# Mutating a minibinder against a helix-turn-helix domain-containing protein

The surface this minibinder covers is mostly helical, with short stretches of loop, and it mixes aliphatic, aromatic and charged side chains. It belongs to our target, a helix-turn-helix domain-containing protein.

Target sequence: MAAEKPGDRSGAVSNATPGSQFLTVAEVASLMRVSKMTVYRLVHSGELPAVRVGRSFRVHAKAVHDYLETSYFDVG

Starting binder, 71 residues: GPEEIEAGFSPAQRRVLRWVRREARRARSKRQLRRIVRAVSREYAGSVTFMITVITTVINIFRAVQAAANQ

A model of the two together, with the target as the first chain:
């Protein structure tokens, strides 16, 4: 029985699919309000875990969340 | 971009963001900002994009307050 979606009309065009937890470099830069160059630096330094998909990087949304919390609120 | 992120938020989430902005303007330390973020995450941890928005919102407000204080 899968009738738990009573009026899920707004979700028809959602960008937040199950796979949206992986972000492109451009999306990360936009969310963090930094340049793409800064994001590439963080990926190469290992501060932002990423996976390569073809010619691009994909970054877990959780990694962005954790990076922001650590870099601003907490060092350890 | 940013418009797509905000368009995906519910009325309840938008109300939370107004509360977050109000509390962040009153905050005097990063510890108080972390408290705001944690209060939101108790209910919204599963909405990672919303939580990122909450975190960047408190950071931006706090930086703006700090910048004004340094002028």
């Amino acid at each position: 029985m899968a009738a738990e979606k009573p009026g899920d009309r707004s979700g028809a065009v959602s960008n937040a699919t199950p796979g949206s937890q992986f972000l492109t470099v451009a999306e990360v830069a936009s969310l963090m309000r930094v340049s793409k160059m800064t994001v590439y630096r963080l990926v190469h330094s290992g501060e932002l875990p990423a996976v390569r998909v073809g010619r691009s990087f994909r970054v877990h949304a959780k990694a962005v969340h954790d990076y922001l919390e650590t870099s601003y609120f907490d060092v350890g | 971009g940013p418009e797509e992120i905000e368009a995906g938020f519910s009325p309840a989430q938008r109300r939370v963001l107004r509360w977050v902005r109000r509390e962040a303007r009153r905050a005097r330390s990063k510890r108080q900002l972390r408290r705001i973020v944690r209060a939101v995450s108790r209910e919204y941890a599963g909405s990672v994009t919303f939580m990122i928005t909450v975190i960047t919102t408190v950071i931006n407000i706090f930086r703006a307050v700090q910048a004004a204080a340094n002028q």

The binder meets this surface mainly through helices 3 and 4, with some contact from helix 1 and a loop. Each mutant is made from the best design so far, the incumbent, and compared with it. Every structure here, like every gain, loss or tie, is computed rather than measured.

## Leu33 to Ala and Asn60 to Glu

Here the binder carries Leu33 to Ala and Asn60 to Glu, and it is predicted to outperform the starting design. On helix 3, the smaller Ala33 still rests against target Phe73. On helix 4, Glu60 turns simple packing against target Arg33 into a salt bridge, while binder Arg38 gains a salt bridge to target Glu69. Both mutations are carried forward, although this comparison cannot divide the credit between them.

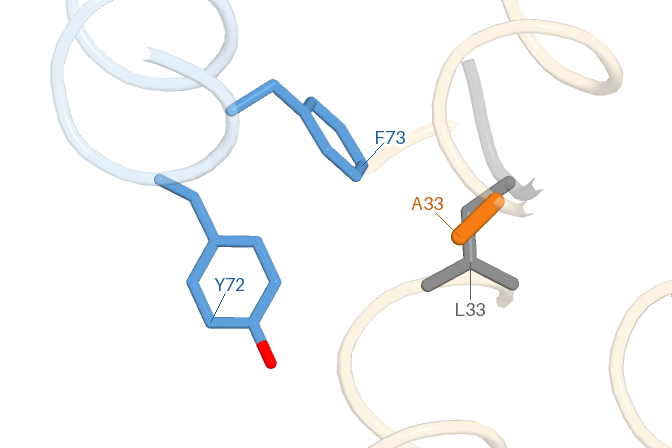
Leu33 to Ala beside target Tyr72 and Phe73, with the old side chain gray, the new one orange and target residues blue. Here and below, any dashes link polar atoms that lie close in one sampled model; some don't hold up in repeat predictions, and the text doesn't count them.

## Glu60 to Asp

The binder is next modified through Glu60 to Asp, and its predicted affinity holds steady. Aspartate is a methylene shorter but still forms the salt bridge with target Arg33, suggesting that charge matters more here than reach. The incumbent keeps Glu60.

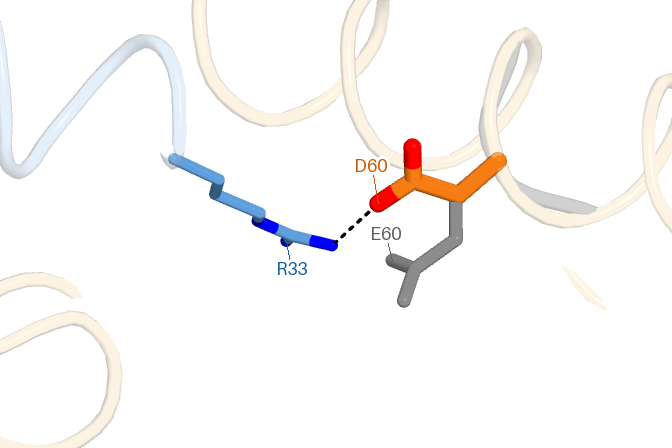
Glu60 to Asp beside target Arg33, with the old binder overlaid on the new pose.

## Ile59 to His

The Ile59 to His mutant is predicted to associate with the target more readily than the incumbent. Ile59, on helix 4, lies against target Tyr72 and Phe73, whereas histidine keeps only Tyr72. The pose shifts, bringing binder Ile55 against that tyrosine while binder Lys30 loses its packing there. The gain may come from pairing an imidazole with an aromatic ring, or from the new seating as a whole. His59 is kept.

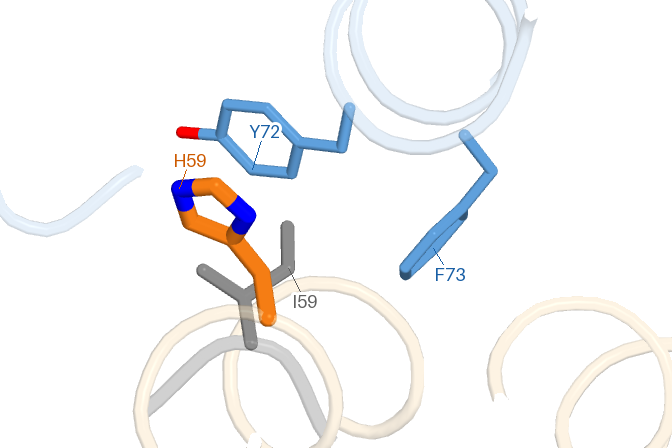
Ile59 to His with target Tyr72 and Phe73.

## Thr56 to Gln

In the modelled complex, Thr56 to Gln is an affinity-reducing change. Thr56, on helix 4, sits against target Met32. Glutamine preserves that contact, reaches target Tyr72, and hydrogen bonds to both the tyrosine and the Met32 backbone. These bonds may not repay the cost of stripping water from a long polar side chain and holding it still. Thr56 stays.

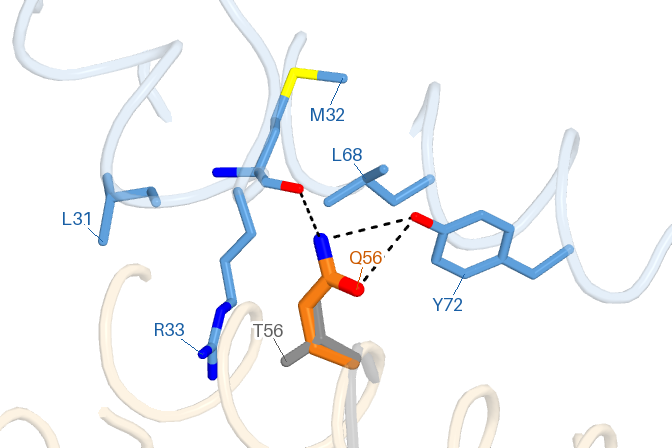
Thr56 to Gln, overlaid in the new pose, near target Met32, Arg33 and Tyr72.

## Arg38 to Gln

With Arg38 to Gln, predicted target engagement is reduced relative to the incumbent. Arginine reaches from helix 3 to form a salt bridge with target Glu69, but the shorter, neutral glutamine finds no lasting partner. Losing the charge pair is the likely cost, and Arg38 is retained.

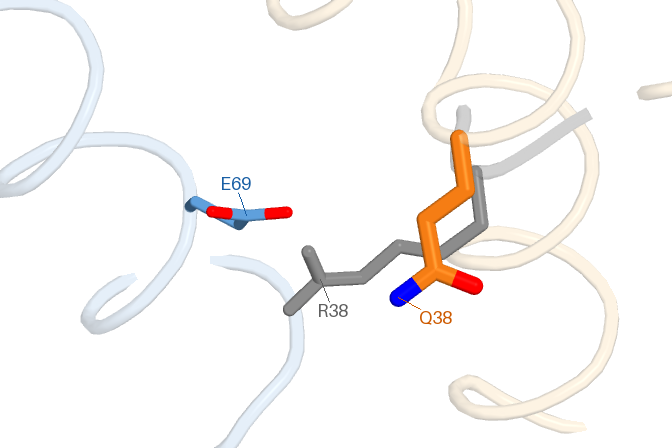
Arg38 to Gln with target Glu69.

## Arg34 to Glu

This mutant carries Arg34 to Glu and is predicted to underperform the incumbent in binding. Either side chain leans from helix 3 onto target Phe73, so the contacts do not explain the drop. One possibility is that a negative charge is unwelcome near target Asp74. The mutation is dropped.

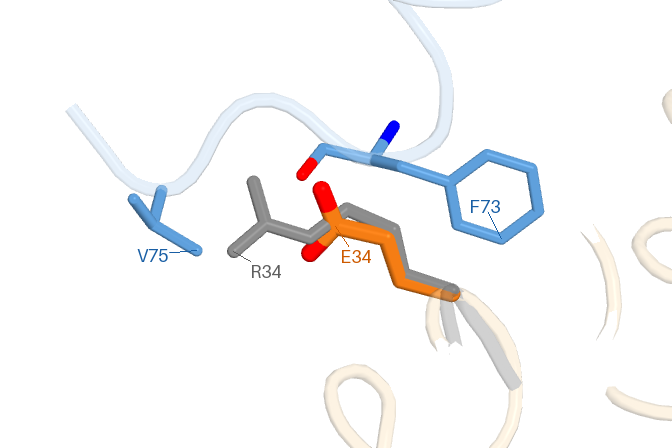
Arg34 to Glu, overlaid in the new pose, near target Phe73 and Val75.

## Thr49 to Lys

When the binder is changed by Thr49 to Lys, its computed affinity stays about level. Threonine, early in helix 4, rests on target Leu31, while lysine only grazes target Gln21, Leu23, Glu27 and Leu31. The new charge forms no salt bridge with that glutamate and seems merely tolerated. The incumbent is unchanged.

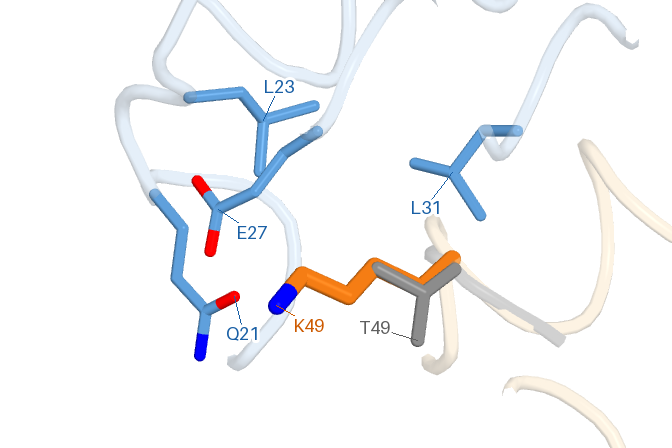
Thr49 to Lys among target Gln21, Leu23, Glu27 and Leu31.

## His59 to Ala

The His59 to Ala mutant is expected to associate less readily than the incumbent. Alanine still touches target Tyr72, but a methyl group offers far less surface than a ring. Binder Glu60 also loses its packing against target Arg33. Either effect could contribute, and His59 remains.

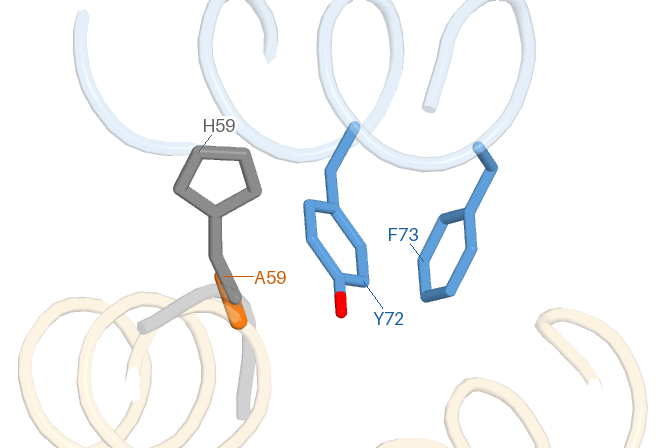
His59 to Ala with target Tyr72 and Phe73.

## Lys30 to Asp

Lys30 to Asp is computed to be an affinity-reducing mutation. On helix 3, lysine only brushes target Tyr72, Phe73 and Asp74, and aspartate is similarly loose against target Phe73, Asp74 and Val75. Binder Ile52 gains contact with target Leu68, without rescuing the mutant. Repulsion from target Asp74 is a plausible cause, since charges interact without close packing. Lys30 stays.

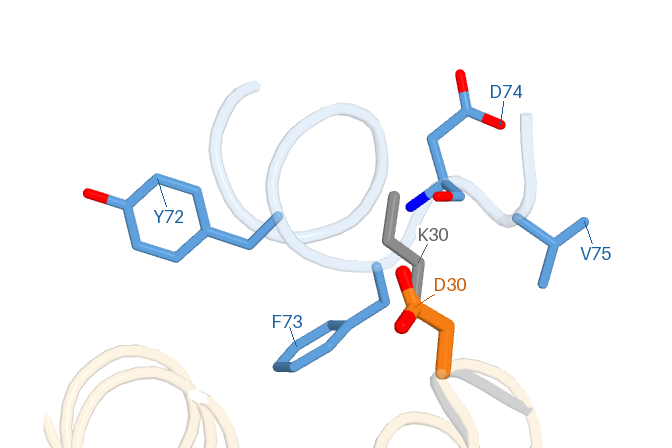
Lys30 to Asp, overlaid in the new pose, near target Tyr72, Phe73, Asp74 and Val75.

## Glu60 to Asn

The predicted effect of Glu60 to Asn is weaker target engagement. Glutamate both packs and pairs its charge with target Arg33, which asparagine scarcely reaches. Binder Thr56 also loses target Met32, while binder Lys30 picks up target Val75. This reversion isolates one of the opening mutations and supports a contribution from the salt bridge. Glu60 is retained.

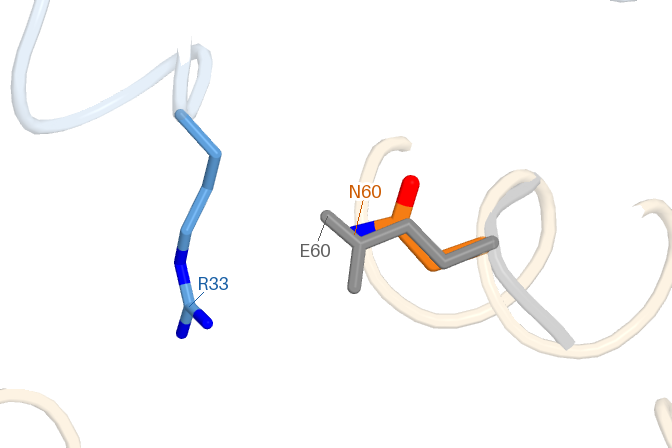
Glu60 to Asn beside target Arg33.

## Arg34 to Ala

Carrying Arg34 to Ala, the binder is predicted to match the incumbent. Alanine maintains the contact with target Phe73, so the length and positive charge of arginine appear dispensable. The earlier loss with glutamate therefore looks more like a penalty for adding an acid than for removing a base. Arg34 stays in place.

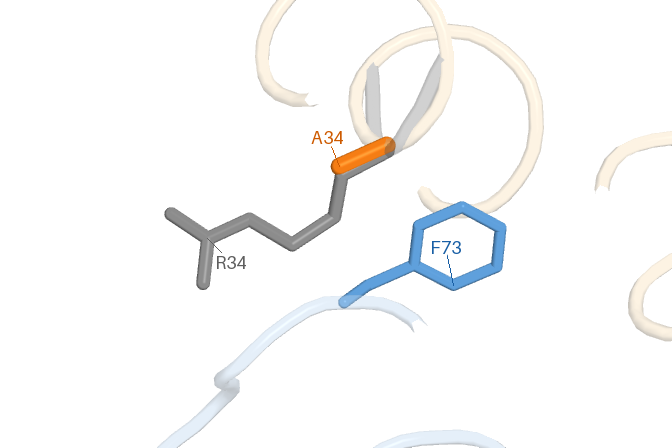
Arg34 to Ala, overlaid in the new pose, beside target Phe73.

## Ile52 to Thr

The binder is modified through Ile52 to Thr, and its predicted affinity falls sharply. From helix 4, isoleucine nestles against target Leu31, Val64 and His65. Threonine keeps Leu31 and hydrogen bonds to His65 but gives up Val64, and binder Thr56 loses target Met32. A hydrogen bond is apparently a poor substitute for filling this largely nonpolar site. Ile52 is kept.

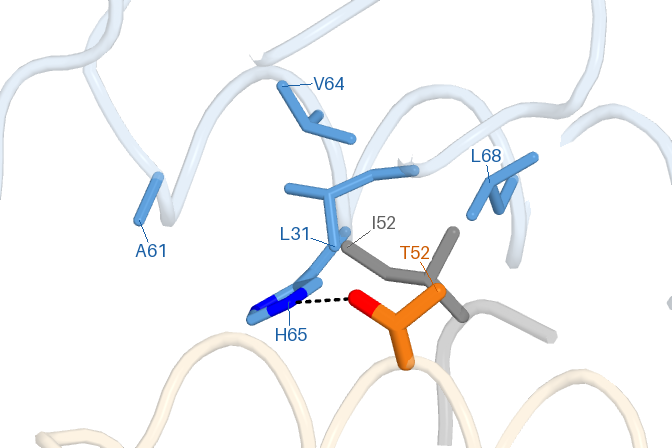
Ile52 to Thr among target Leu31, Ala61, Val64, His65 and Leu68.

## Thr56 to Val

The Thr56 to Val mutant is modelled as associating more readily than the incumbent. Valine has nearly the shape of threonine, with a methyl replacing the hydroxyl. It holds on to target Met32 and adds packing against target Arg33. Taken with the glutamine result, this suggests a site suited to a compact nonpolar group. Val56 joins the incumbent.

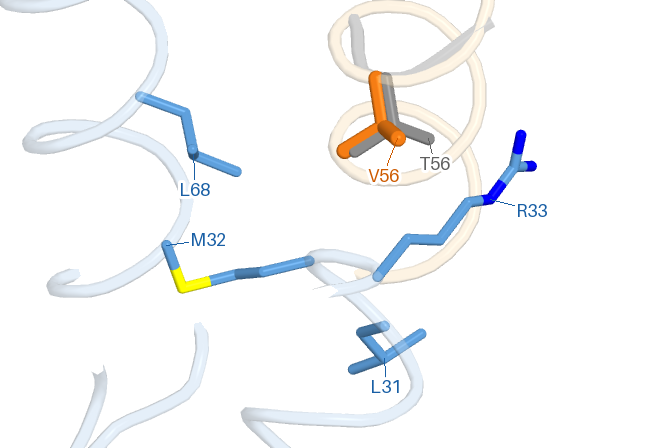
Thr56 to Val, overlaid in the new pose, near target Leu31, Met32, Arg33 and Leu68.

## Val37 to Ile and Met51 to Ile

Together, Val37 to Ile and Met51 to Ile are affinity-reducing in the modelled complex. Position 37, on helix 3, touches target Phe73 either way. On helix 4, Ile51 settles against target His65, which methionine only skims, but binder Ile55 loses contact with target Glu69. The new side chains may disturb neighboring packing, though neither can be blamed alone. Both are discarded.

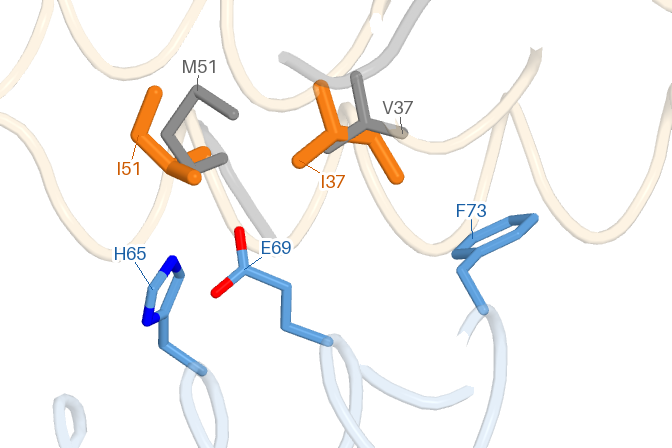
Val37 to Ile and Met51 to Ile with target His65, Glu69 and Phe73.

## Val56 to Trp

With Val56 to Trp, predicted target engagement is greatly reduced. Valine fits against target Met32 and Arg33, whereas the tryptophan mutant cannot be placed reliably, so its contacts are unknown. The bulky indole probably exceeds the available room. Val56 remains.

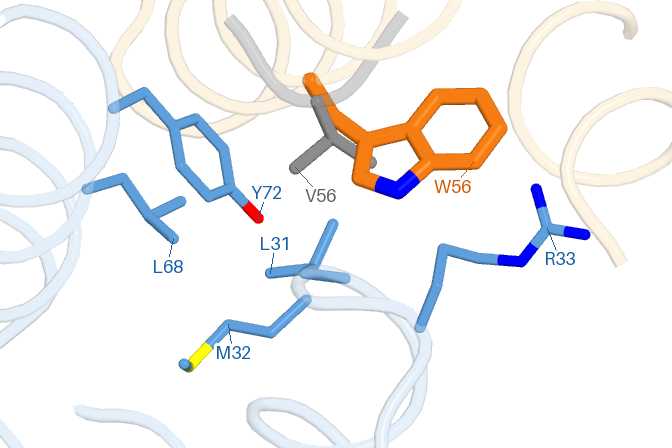
Val56 to Trp with target Leu31, Met32, Arg33, Leu68 and Tyr72.

## Thr49 to Ile

Here the binder carries Thr49 to Ile, which is predicted to outperform the incumbent in binding. Threonine by now makes only glancing contact with target Leu31, while isoleucine packs against both Leu23 and Leu31 of the target. A branched hydrocarbon plausibly covers these leucines better than either threonine or lysine does. Ile49 is carried forward.

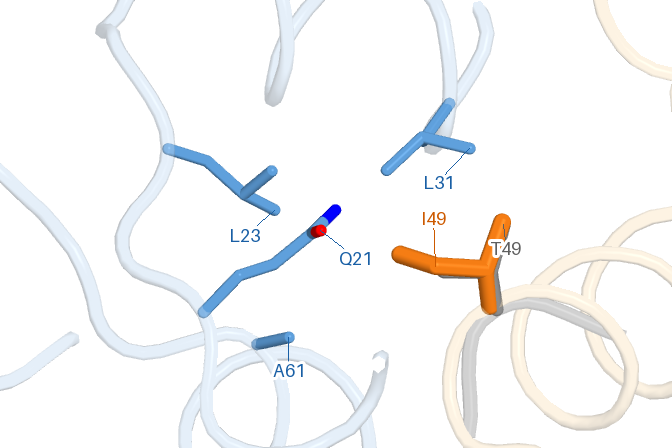
Thr49 to Ile among target Gln21, Leu23, Leu31 and Ala61.

## Ile55 to Phe

The next modification is Ile55 to Phe, and computed affinity falls steeply. Both side chains reach from helix 4 to target His65, Leu68, Glu69 and Phe73. Elsewhere, binder Ile52 gains target Leu68, and binder Glu60 loses its packing on target Arg33. These changes hardly explain so large a drop, though a rigid, flat ring may fit the same neighbors poorly. Ile55 stays.

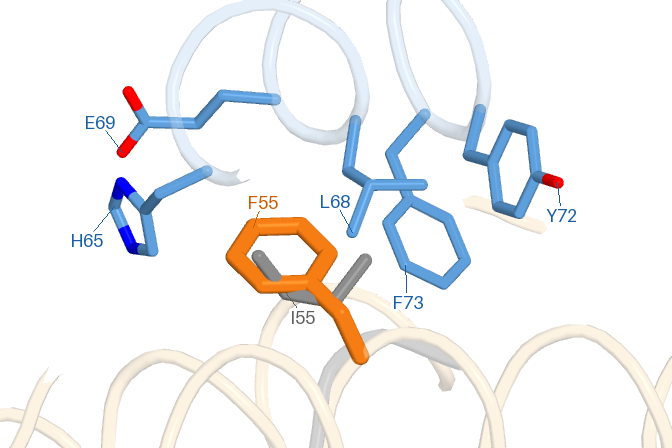
Ile55 to Phe among target His65, Leu68, Glu69, Tyr72 and Phe73.

## Pro2 to Gly

The Pro2 to Gly mutant is predicted to associate about as readily as the incumbent. Proline, on helix 1, lies against target Arg33, while glycine makes no persistent contact. That packing seems to contribute little, and the incumbent keeps Pro2.

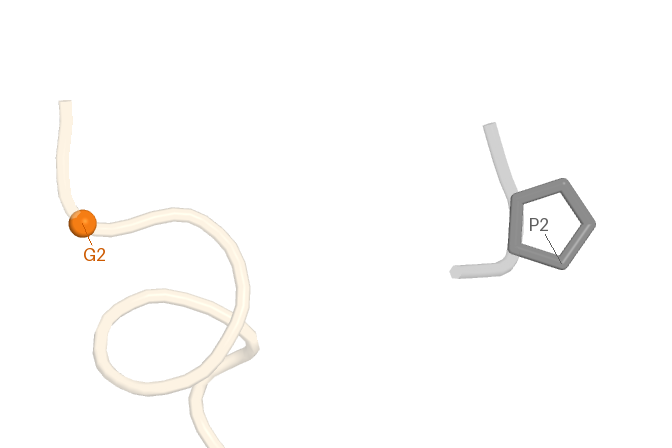
Pro2 to Gly, overlaid in the new pose, with no target residue near enough to draw.

## Gly1 to His

In the modelled complex, Gly1 to His is affinity-neutral. Both residues merely graze target Ser30 from the binder's amino terminus, which is probably too mobile for an added ring to matter. Gly1 is retained.

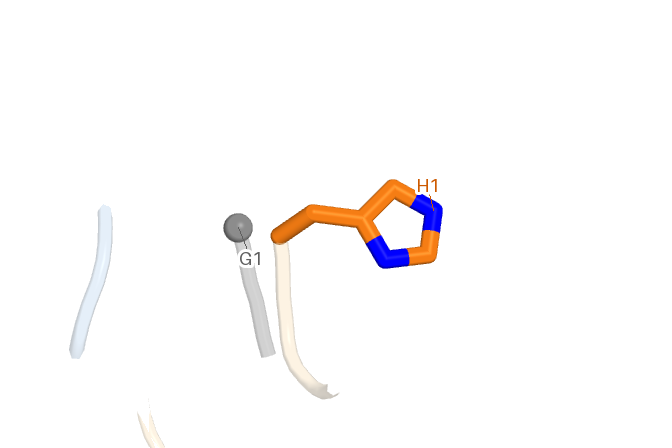
Gly1 to His, overlaid in the new pose, with no target residue near enough to draw.

## The resulting binder

The best design overall combines Leu33 to Ala, Thr49 to Ile, Thr56 to Val, Ile59 to His and Asn60 to Glu. It is predicted to bind far better than the starting design, and its interface is modelled with confidence.

Final sequence: GPEEIEAGFSPAQRRVLRWVRREARRARSKRQARRIVRAVSREYAGSVIFMITVIVTVHEIFRAVQAAANQ

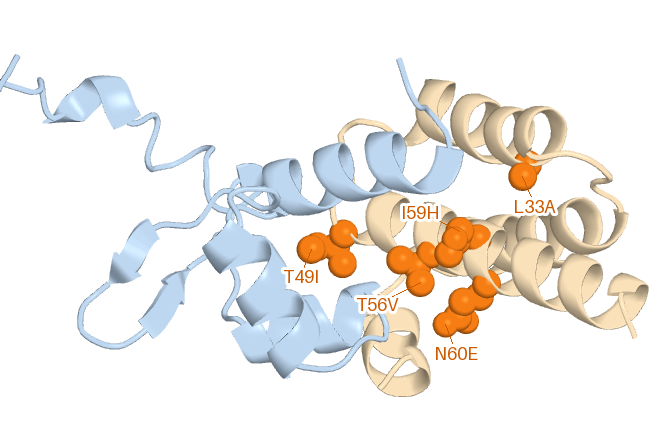
The whole final complex, with the target pale blue, the binder pale orange and side chains that differ from the start as orange spheres.

## What this target wants from a binder

The predictions favor a closely fitted, largely nonpolar face on binder helix 4. Ile49 covers target Leu23 and Leu31, Ile52 meets target Leu31, Val64 and His65, Ile55 lies against target His65, Leu68, Glu69 and Phe73, and Val56 rests on target Met32 and Arg33. Branched aliphatic side chains fare best among those tried at each position.

Further along that helix, the predictions favor histidine at 59 against target Tyr72 and an acid at 60, either glutamate or aspartate, against target Arg33. On helix 3, binder positions 33, 34 and 37 gather around target Phe73, and alanine suffices for that contact at 33 and 34. Arginine is preferred to glutamine at 38, probably for pairing with target Glu69, although that salt bridge is not among the final model's contacts.

The largest predicted penalties come from threonine at binder position 52 and from large aromatics at 55 or 56. Also disfavored are acids at 30 or 34, glutamine at 56, alanine at 59 and the paired isoleucines at 37 and 51. The mutations at the amino terminus make little difference. At the center of this interface, the predictions reward nonpolar side chains of fitting size over added bulk or extra hydrogen bonds.